# Minibinder variants against a phage gp6-like head-tail connector protein

The target is the phage gp6-like head-tail connector protein from the Bacillus cereus group.

Target sequence: MSEMLEQVKGYLRIDGSEDDMNLTLLLDSAKEYFLNAGVPEKEKSALYRLSVMIYVALQYDPDSYRKLERSLQSNIIQMKYEGEAS

Starting binder sequence: SKKEKEKEKEKQKEKLKFKEGYLAAKKIIEEAGGDDEEAKDEIVFVFNQYLVSVLTNPLVSFSESELNSMFSIFVAFANGDPDDAAVERFVAQ

Predicted starting complex, target first:
């Protein structure tokens, strides 16, 4: 399992491995979602990593994390701008 | 060295900026009570903007431990679980 899987489990306070496959699929889905939005994968970018975590939180438990939706969209716009400017 | 001390001062400045965002967001949510869900959404967004500013400062590089601390504090806050002790530990690192 990727280091990002263990980090996401820590952020969402998930113990055990029962959701590992679901979380792995959500992590892959986040990468595709960002690619389709014009944001290439940047594993060393702190902003990219934050935004993946937000996406996974929203999909994993939308009732708890719906307040993050605006933040996700703002972060995508910022990452698109930074990518186009470079 | 002088260069290392300057880098530590810049990082500590950004850690305090993170704490400022946390405290500002927490205060406004506490004043709003539980009655204004739109205000809560706005305040989480405000904290995100502070966090983004801190994470994108080109003069500062955070360790994995520091990133994990900030992300954990932010996610807990967004879930309605502010954690003052975690913020104090992060700033004191």
């Amino acid at each position: 399992m990727s280091e990002m899987l263990e980090q996401v489990k820590g952020y969402l306070r998930i113990d055990g491995s029962e959701d590992d496959m679901n979380l792995t699929l959500l992590l892959d889905s986040a990468k595709e979602y960002f690619l389709n939005a014009g944001v290439p994968e940047k594993e060393k970018s702190a902003l990219y990593r934050l935004s993946v975590m937000i996406y996974v939180a929203l999909q994993y438990d939308p009732d708890s994390y719906r307040k993050l939706e605006r933040s996700l969209q703002s972060n995508i716009i910022q990452m698109k701008y930074e990518g186009e400017a470079s | 060295s002088k260069k290392e001390k300057e880098k530590e001062k810049e990082k500590q400045k950004e850690k305090l900026k993170f704490k400022e965002g946390y405290l500002a967001a927490k205060k406004i949510i506490e004043e709003a009570g539980g009655d204004d869900e739109e205000a809560k959404d706005e305040i989480v967004f405000v904290f995100n903007q502070y966090l983004v500013s801190v994470l994108t400062n080109p003069l500062v590089s955070f360790s994995e431990s520091e990133l994990n601390s900030m992300f954990s504090i932010f996610v807990a806050f967004a879930n309605g679980d502010p954690d003052d002790a975690a913020v104090e530990r992060f700033v004191a690192q």

All structures and binding changes here are computed predictions, not laboratory measurements.

## Step 1: Positions 48 and 72

Predicted binding to the target is preserved under N to T at position 48 and S to W at position 72. On binder helix 2, T48 trades a hydrogen bond to target N75 for one to target S71. On helix 3, S72 only grazes target Y11, whereas the bulky W72 lies against target G10 and R13. The pair brings no net benefit, so the starting design remains the parent sequence.

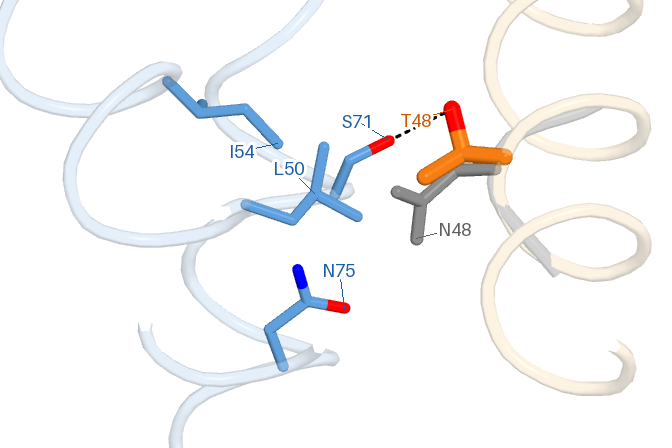
N to T at position 48, with the old side chain gray, the new one orange and target L50, I54, S71 and N75 blue. Only one of the repeated predictions is pictured each time, with dashes for its possible hydrogen bonds; the text follows the consensus of the predictions, so the two can differ.

## Step 2: Position 55

Engineered into the parent sequence, the L to Y mutation at position 55 is predicted to loosen binding greatly. L55, on binder helix 2, rests against the nonpolar target residues A46 and L50. The tyrosine cannot be placed reliably, so its contacts are unknown, but a larger ring with a polar tip may fit this patch poorly. Leucine stays.

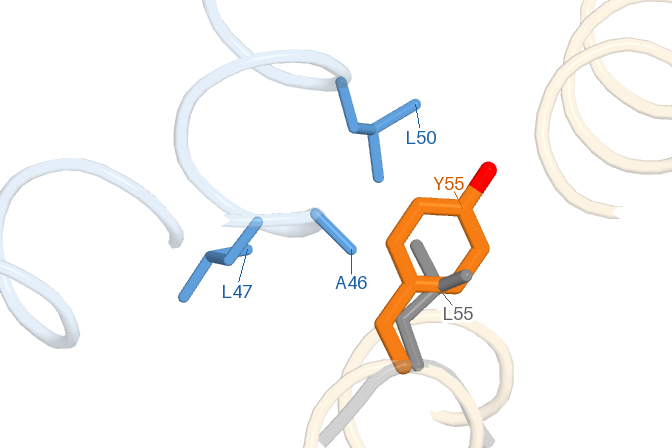
L to Y at position 55, near target A46, L47 and L50.

## Step 3: Position 79

If the binder is given N to R at position 79, it is expected to bind the target better. N79, at the end of binder helix 3, contacts only target Y65. Arginine keeps that contact and adds hydrogen bonds to target Y65 and the backbone of target Y11. It also lies against target R13, where the new interactions apparently outweigh the repulsion between like charges. R79 joins the parent sequence.

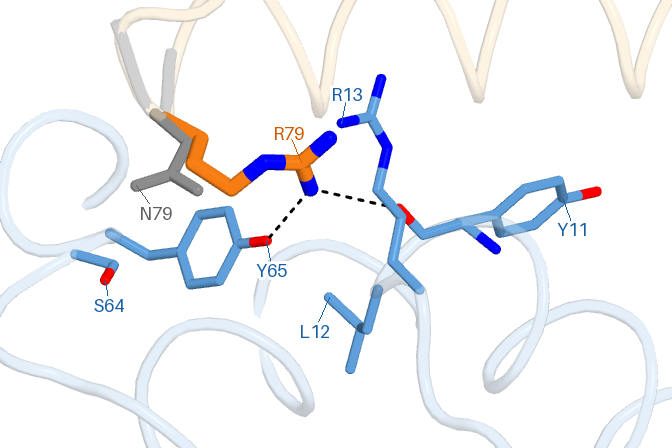
N to R at position 79, with target Y11, R13 and Y65.

## Step 4: Positions 48 and 75

The modelled outcome of N to H at position 48 with V to F at position 75 is a more stable complex. H48 keeps the hydrogen bond to target N75 and adds one to target S71. On binder helix 3, V75 meets target Y11, M53 and Y65, while F75 also reaches L12, L50, I54, A57 and L68. The ring seems to fill a hydrophobic pocket that valine leaves partly empty, although this step cannot separate the two mutations.

Elsewhere, binder N68 gains a hydrogen bond to target R49, binder Q49 loses one to target S74, and binder F71 parts from target M53. Both mutations are carried forward.

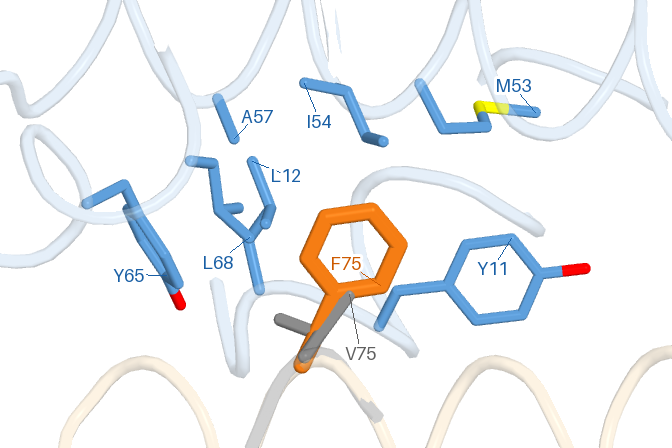
V to F at position 75, among target Y11, L12, M53, I54, A57, Y65 and L68.

## Step 5: Positions 37 and 74

Under E to Q at position 37 and F to Y at position 74, computed binding is preserved. Binder E37 has no lasting contact, and Q37 only brushes target K67. Y74, on binder helix 3, retains the ring's contacts with target L50, I54 and L68 and adds a hydrogen bond to target S71. That bond may merely repay the cost of taking a hydroxyl out of water. Neither mutation is kept.

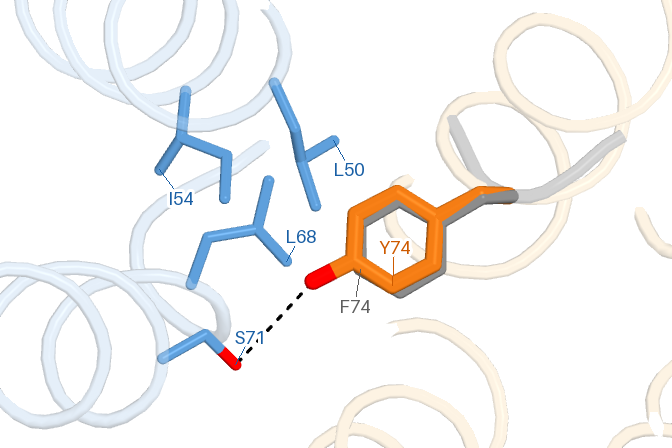
F to Y at position 74, with target L50, I54, L68 and S71.

## Step 6: Positions 52 and 64

Introduced together, V to S at position 52 and E to K at position 64 preserve predicted binding. On binder helix 2, position 52 exchanges a nonpolar contact with target L47 for a hydrogen bond to target Q78. On helix 3, E64 forms a salt bridge with target R49 but sits near the like-charged target E3, and K64 pairs with E3 instead.

Binder L67 gains contact with target A46, while binder H48 and N68 lose their hydrogen bonds to target S71 and R49, respectively. Gains and losses plausibly cancel, and the parent sequence stands.

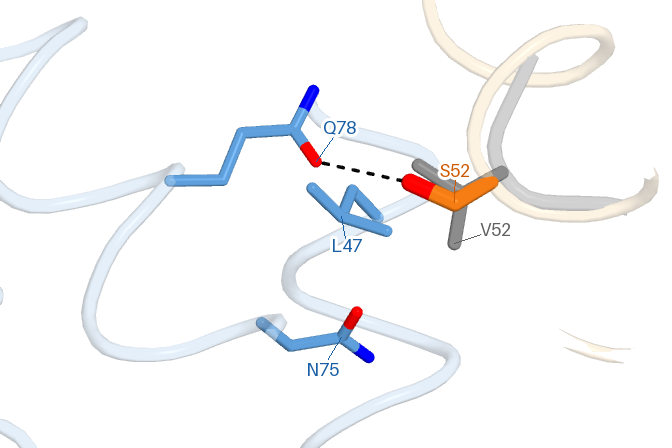
V to S at position 52, near target L47, N75 and Q78.

## Step 7: Position 79

Given R to N at position 79, the binder is expected to bind about as before. The restored asparagine gives up arginine's hydrogen bonds, forms one to target S64 and still touches target Y65. Binder D81 gains a salt bridge with target R13, though a few contacts disappear, including that of binder F75 with target L12.

Arginine's advantage from step 3 does not show here, perhaps because H48 and F75 now make the interface less dependent on it. The parent sequence retains R79.

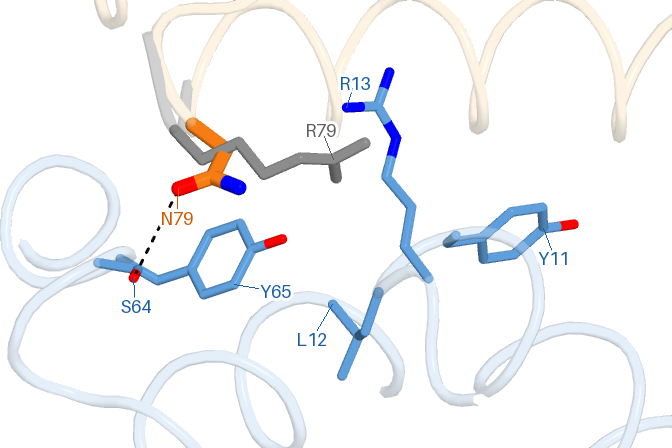
R to N at position 79, with target Y11, R13, S64 and Y65.

## Step 8: Position 75

Changing F to N at position 75 destabilizes the modelled complex. The asparagine touches target Y11 and Y65 and hydrogen bonds to the latter, but it no longer reaches target L12, L50, M53, I54, A57 or L68. Binder N68 also loses its hold on target Y11. A small polar side chain appears to be a poor substitute for a ring in this hydrophobic pocket, so F75 stays.

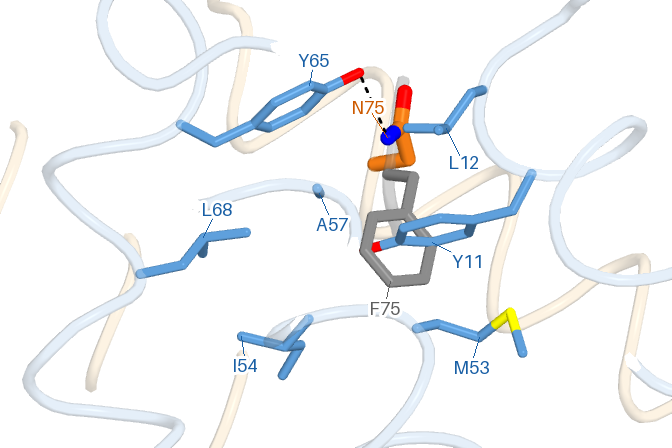
F to N at position 75, among target Y11, L12, M53, I54, A57, Y65 and L68.

## Step 9: Position 78

Binding under A to L at position 78 is predicted to be preserved. A78, late in binder helix 3, touches target L68 and makes a backbone hydrogen bond to target K67. Leucine keeps both and also leans on K67. Among other shifts, binder F74 loses contact with target L50, so the extra bulk may simply redistribute the packing. Alanine is retained.

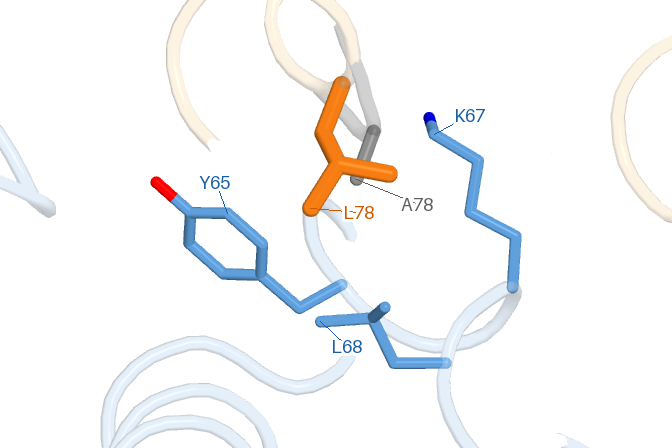
A to L at position 78, beside target Y65, K67 and L68.

## Step 10: Position 42

Engineered into the parent sequence, the E to D mutation at position 42 preserves computed binding. Either acid forms a salt bridge from binder helix 2 to target R70, whose long, flexible side chain can probably adjust to a shorter partner. E42 remains.

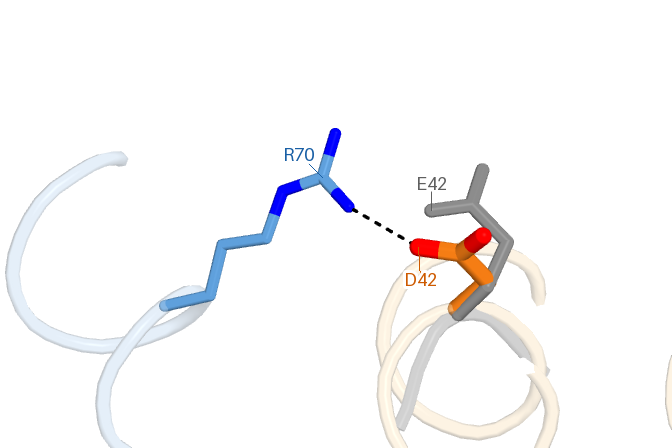
E to D at position 42, opposite target R70.

## Step 11: Positions 12 and 43

If the binder receives Q to E at position 12 and I to A at position 43, it is predicted to bind better. Neither position 12 on helix 1 nor position 43 on helix 2 makes lasting contact with the target, before or after. Binder K40 comes to rest against target K67, while binder A78 loses its backbone hydrogen bond to that lysine.

These contacts do not explain the gain, and neither mutation can be credited alone. Both enter the parent sequence.

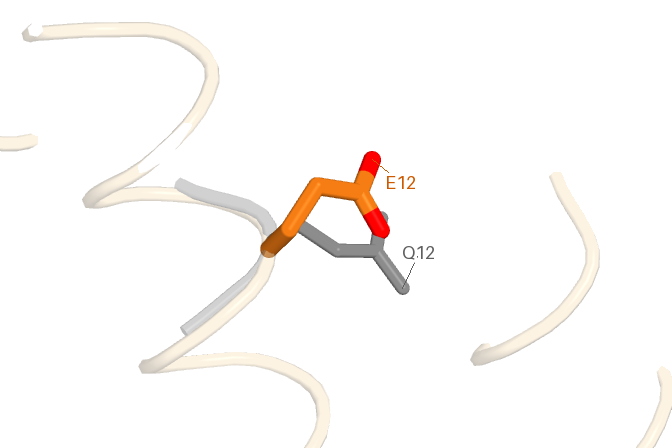
Q to E at position 12, with no target residue near enough to draw.

## Step 12: Position 72

Changing S to V at position 72 leaves the predicted stability of the complex about the same. Serine skims target G10 and Y11, and valine makes fuller nonpolar contact with Y11. Together with the tryptophan in step 1, this suggests a tolerant site at the edge of the interface. S72 stays.

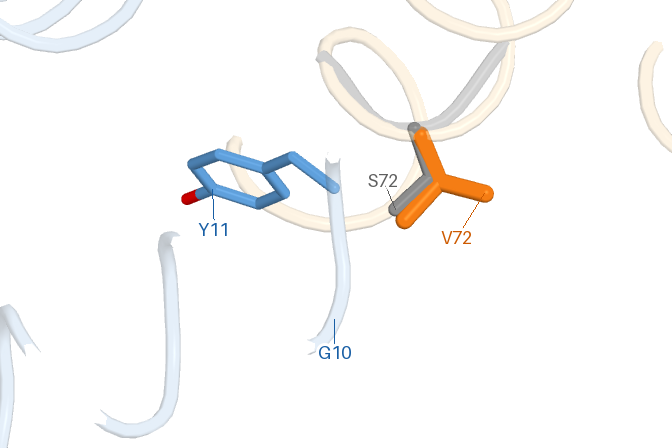
S to V at position 72, beside target G10 and Y11.

## Step 13: Positions 45 and 67

Under F to Q at position 45 and L to I at position 67, modelled binding is preserved. F45, on binder helix 2, spreads across target R70, S71 and S74. Glutamine keeps the R70 contact and hydrogen bonds to the backbone of target K67, so this polar surface seems not to require a ring.

On binder helix 3, L67 rests on target R49, whereas I67 only grazes target A46 and R49. The hydrogen bonds from binder H48 to target S71 and binder N68 to target R49 also lapse. Neither mutation is adopted.

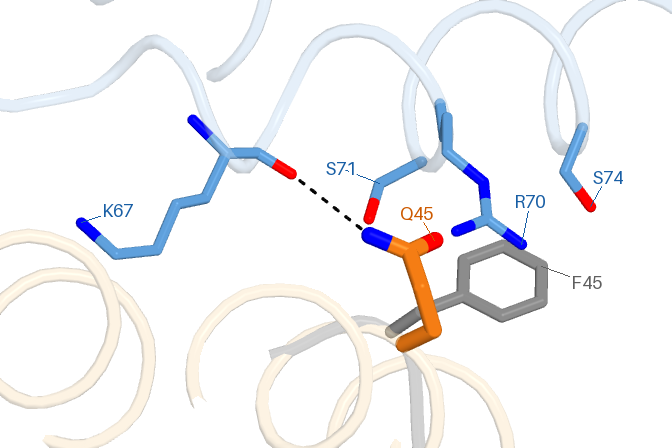
F to Q at position 45, with target K67, R70, S71 and S74.

## Step 14: Positions 45 and 79

Built into the parent sequence, F to Y at position 45 and R to L at position 79 preserve predicted binding. Y45 covers the same target residues as phenylalanine. L79 still lies against target R13 and Y65, but sheds both arginine's hydrogen bonds and its charge repulsion, changes that may offset each other. Among nearby shifts, binder D81 meets target R13 and binder F75 loses target A57. The parent sequence is unchanged.

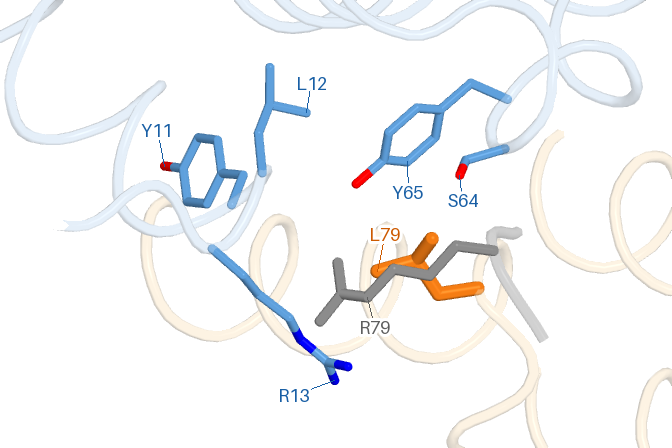
R to L at position 79, near target Y11, R13 and Y65.

## Step 15: Positions 41 and 79

Given D to I at position 41 and R to N at position 79, the binder is expected to bind much as before. On binder helix 2, I41 turns a glancing contact with target K67 into a fuller one, presumably along the lysine's hydrocarbon stem. Binder N79 keeps only the contact with target Y65, and binder L67 and N68 lose their links to target R49. As in step 7, arginine looks replaceable in this background. Neither mutation is carried forward.

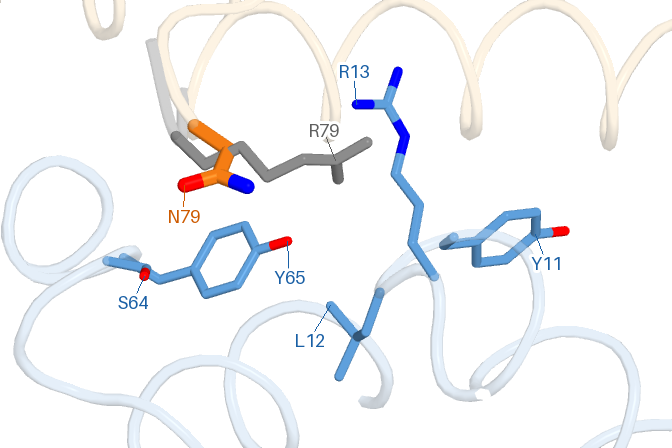
R to N at position 79, beside target Y11, R13, S64 and Y65.

## Step 16: Position 64

The computed outcome of E to M at position 64 is a complex of similar stability. Methionine lies against target R49, giving up glutamate's salt bridge there and its hydrogen bond to target Q7. Binder L67 and N68 again lose their links to R49. Relief of the repulsion from target E3 may compensate, and the mixed charges here could also explain why lysine is tolerated in step 6. E64 stays.

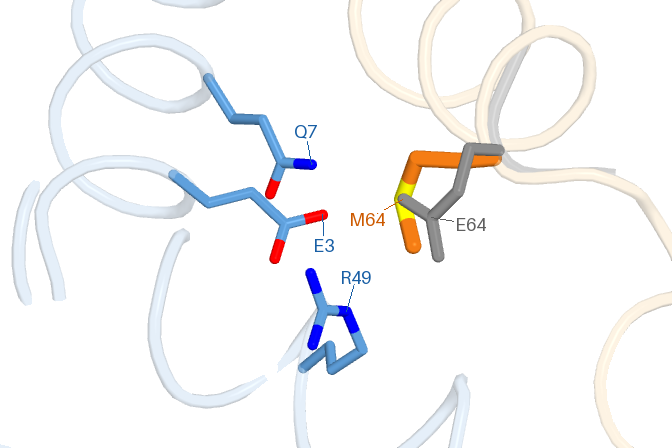
E to M at position 64, with target E3, Q7 and R49.

## Step 17: Positions 71 and 75

Under F to L at position 71 and F to V at position 75, predicted binding is impaired. On binder helix 3, L71 keeps contact with target Y11 and L50 and exchanges target R49 for M53. V75 reaches only target Y11 and Y65, leaving the rest of the pocket, and binder H48 loses its hydrogen bond to target S71.

Step 8 points to the missing ring at position 75 as a likely cause, though position 71 may contribute. Both phenylalanines are retained.

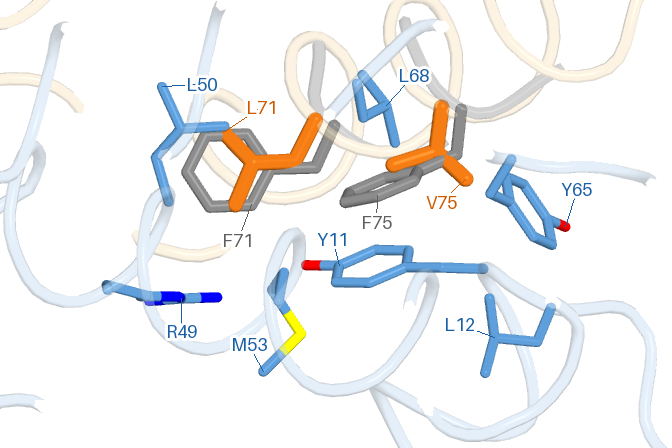
F to V at position 75 and F to L at position 71, with target Y11, R49, L50, M53 and Y65.

## The final design and what the target wants

The best design in the series carries Q to E at position 12, I to A at position 43, N to H at position 48, V to F at position 75 and N to R at position 79. It is predicted to bind far better than the start, and its interface is modelled with confidence.

Final binder sequence: SKKEKEKEKEKEKEKLKFKEGYLAAKKIIEEAGGDDEEAKDEAVFVFHQYLVSVLTNPLVSFSESELNSMFSIFFAFARGDPDDAAVERFVAQ

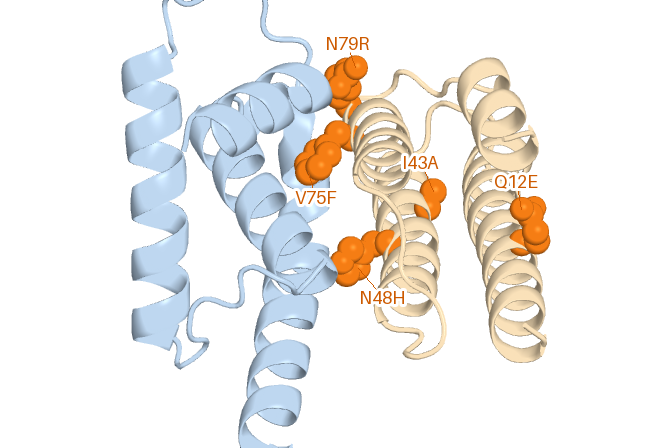
The final complex, with the target pale blue, the binder pale orange and the side chains that differ from the start as orange spheres.

The predictions favor a hydrophobic center presented by binder helices 2 and 3. The clearest preference is for a large nonpolar ring at position 75, in the pocket lined by target Y11, L12, L50, M53, I54, A57, Y65 and L68. Binder F71 and F74 flank it, while binder L51, V52, L55 and T56 cover the patch formed by target A46, L47 and L50.

Around this center, the favored design places hydrogen-bonding side chains, with binder H48 facing target S71 and N75, and binder N68 facing target Y11 and R49. Either acid at position 42 pairs with target R70. Arginine at position 79 helps predicted binding before H48 and F75 are present but appears optional afterward. Binder positions 45, 64, 72 and 78 accept the alternatives tried, and E12 with A43 is favored as a pair, for unclear reasons.

The predictions argue against tyrosine in place of leucine at position 55 and against a small or polar side chain at position 75. They also give little reason to add bulk at the rim, where extra contact leaves computed binding about the same.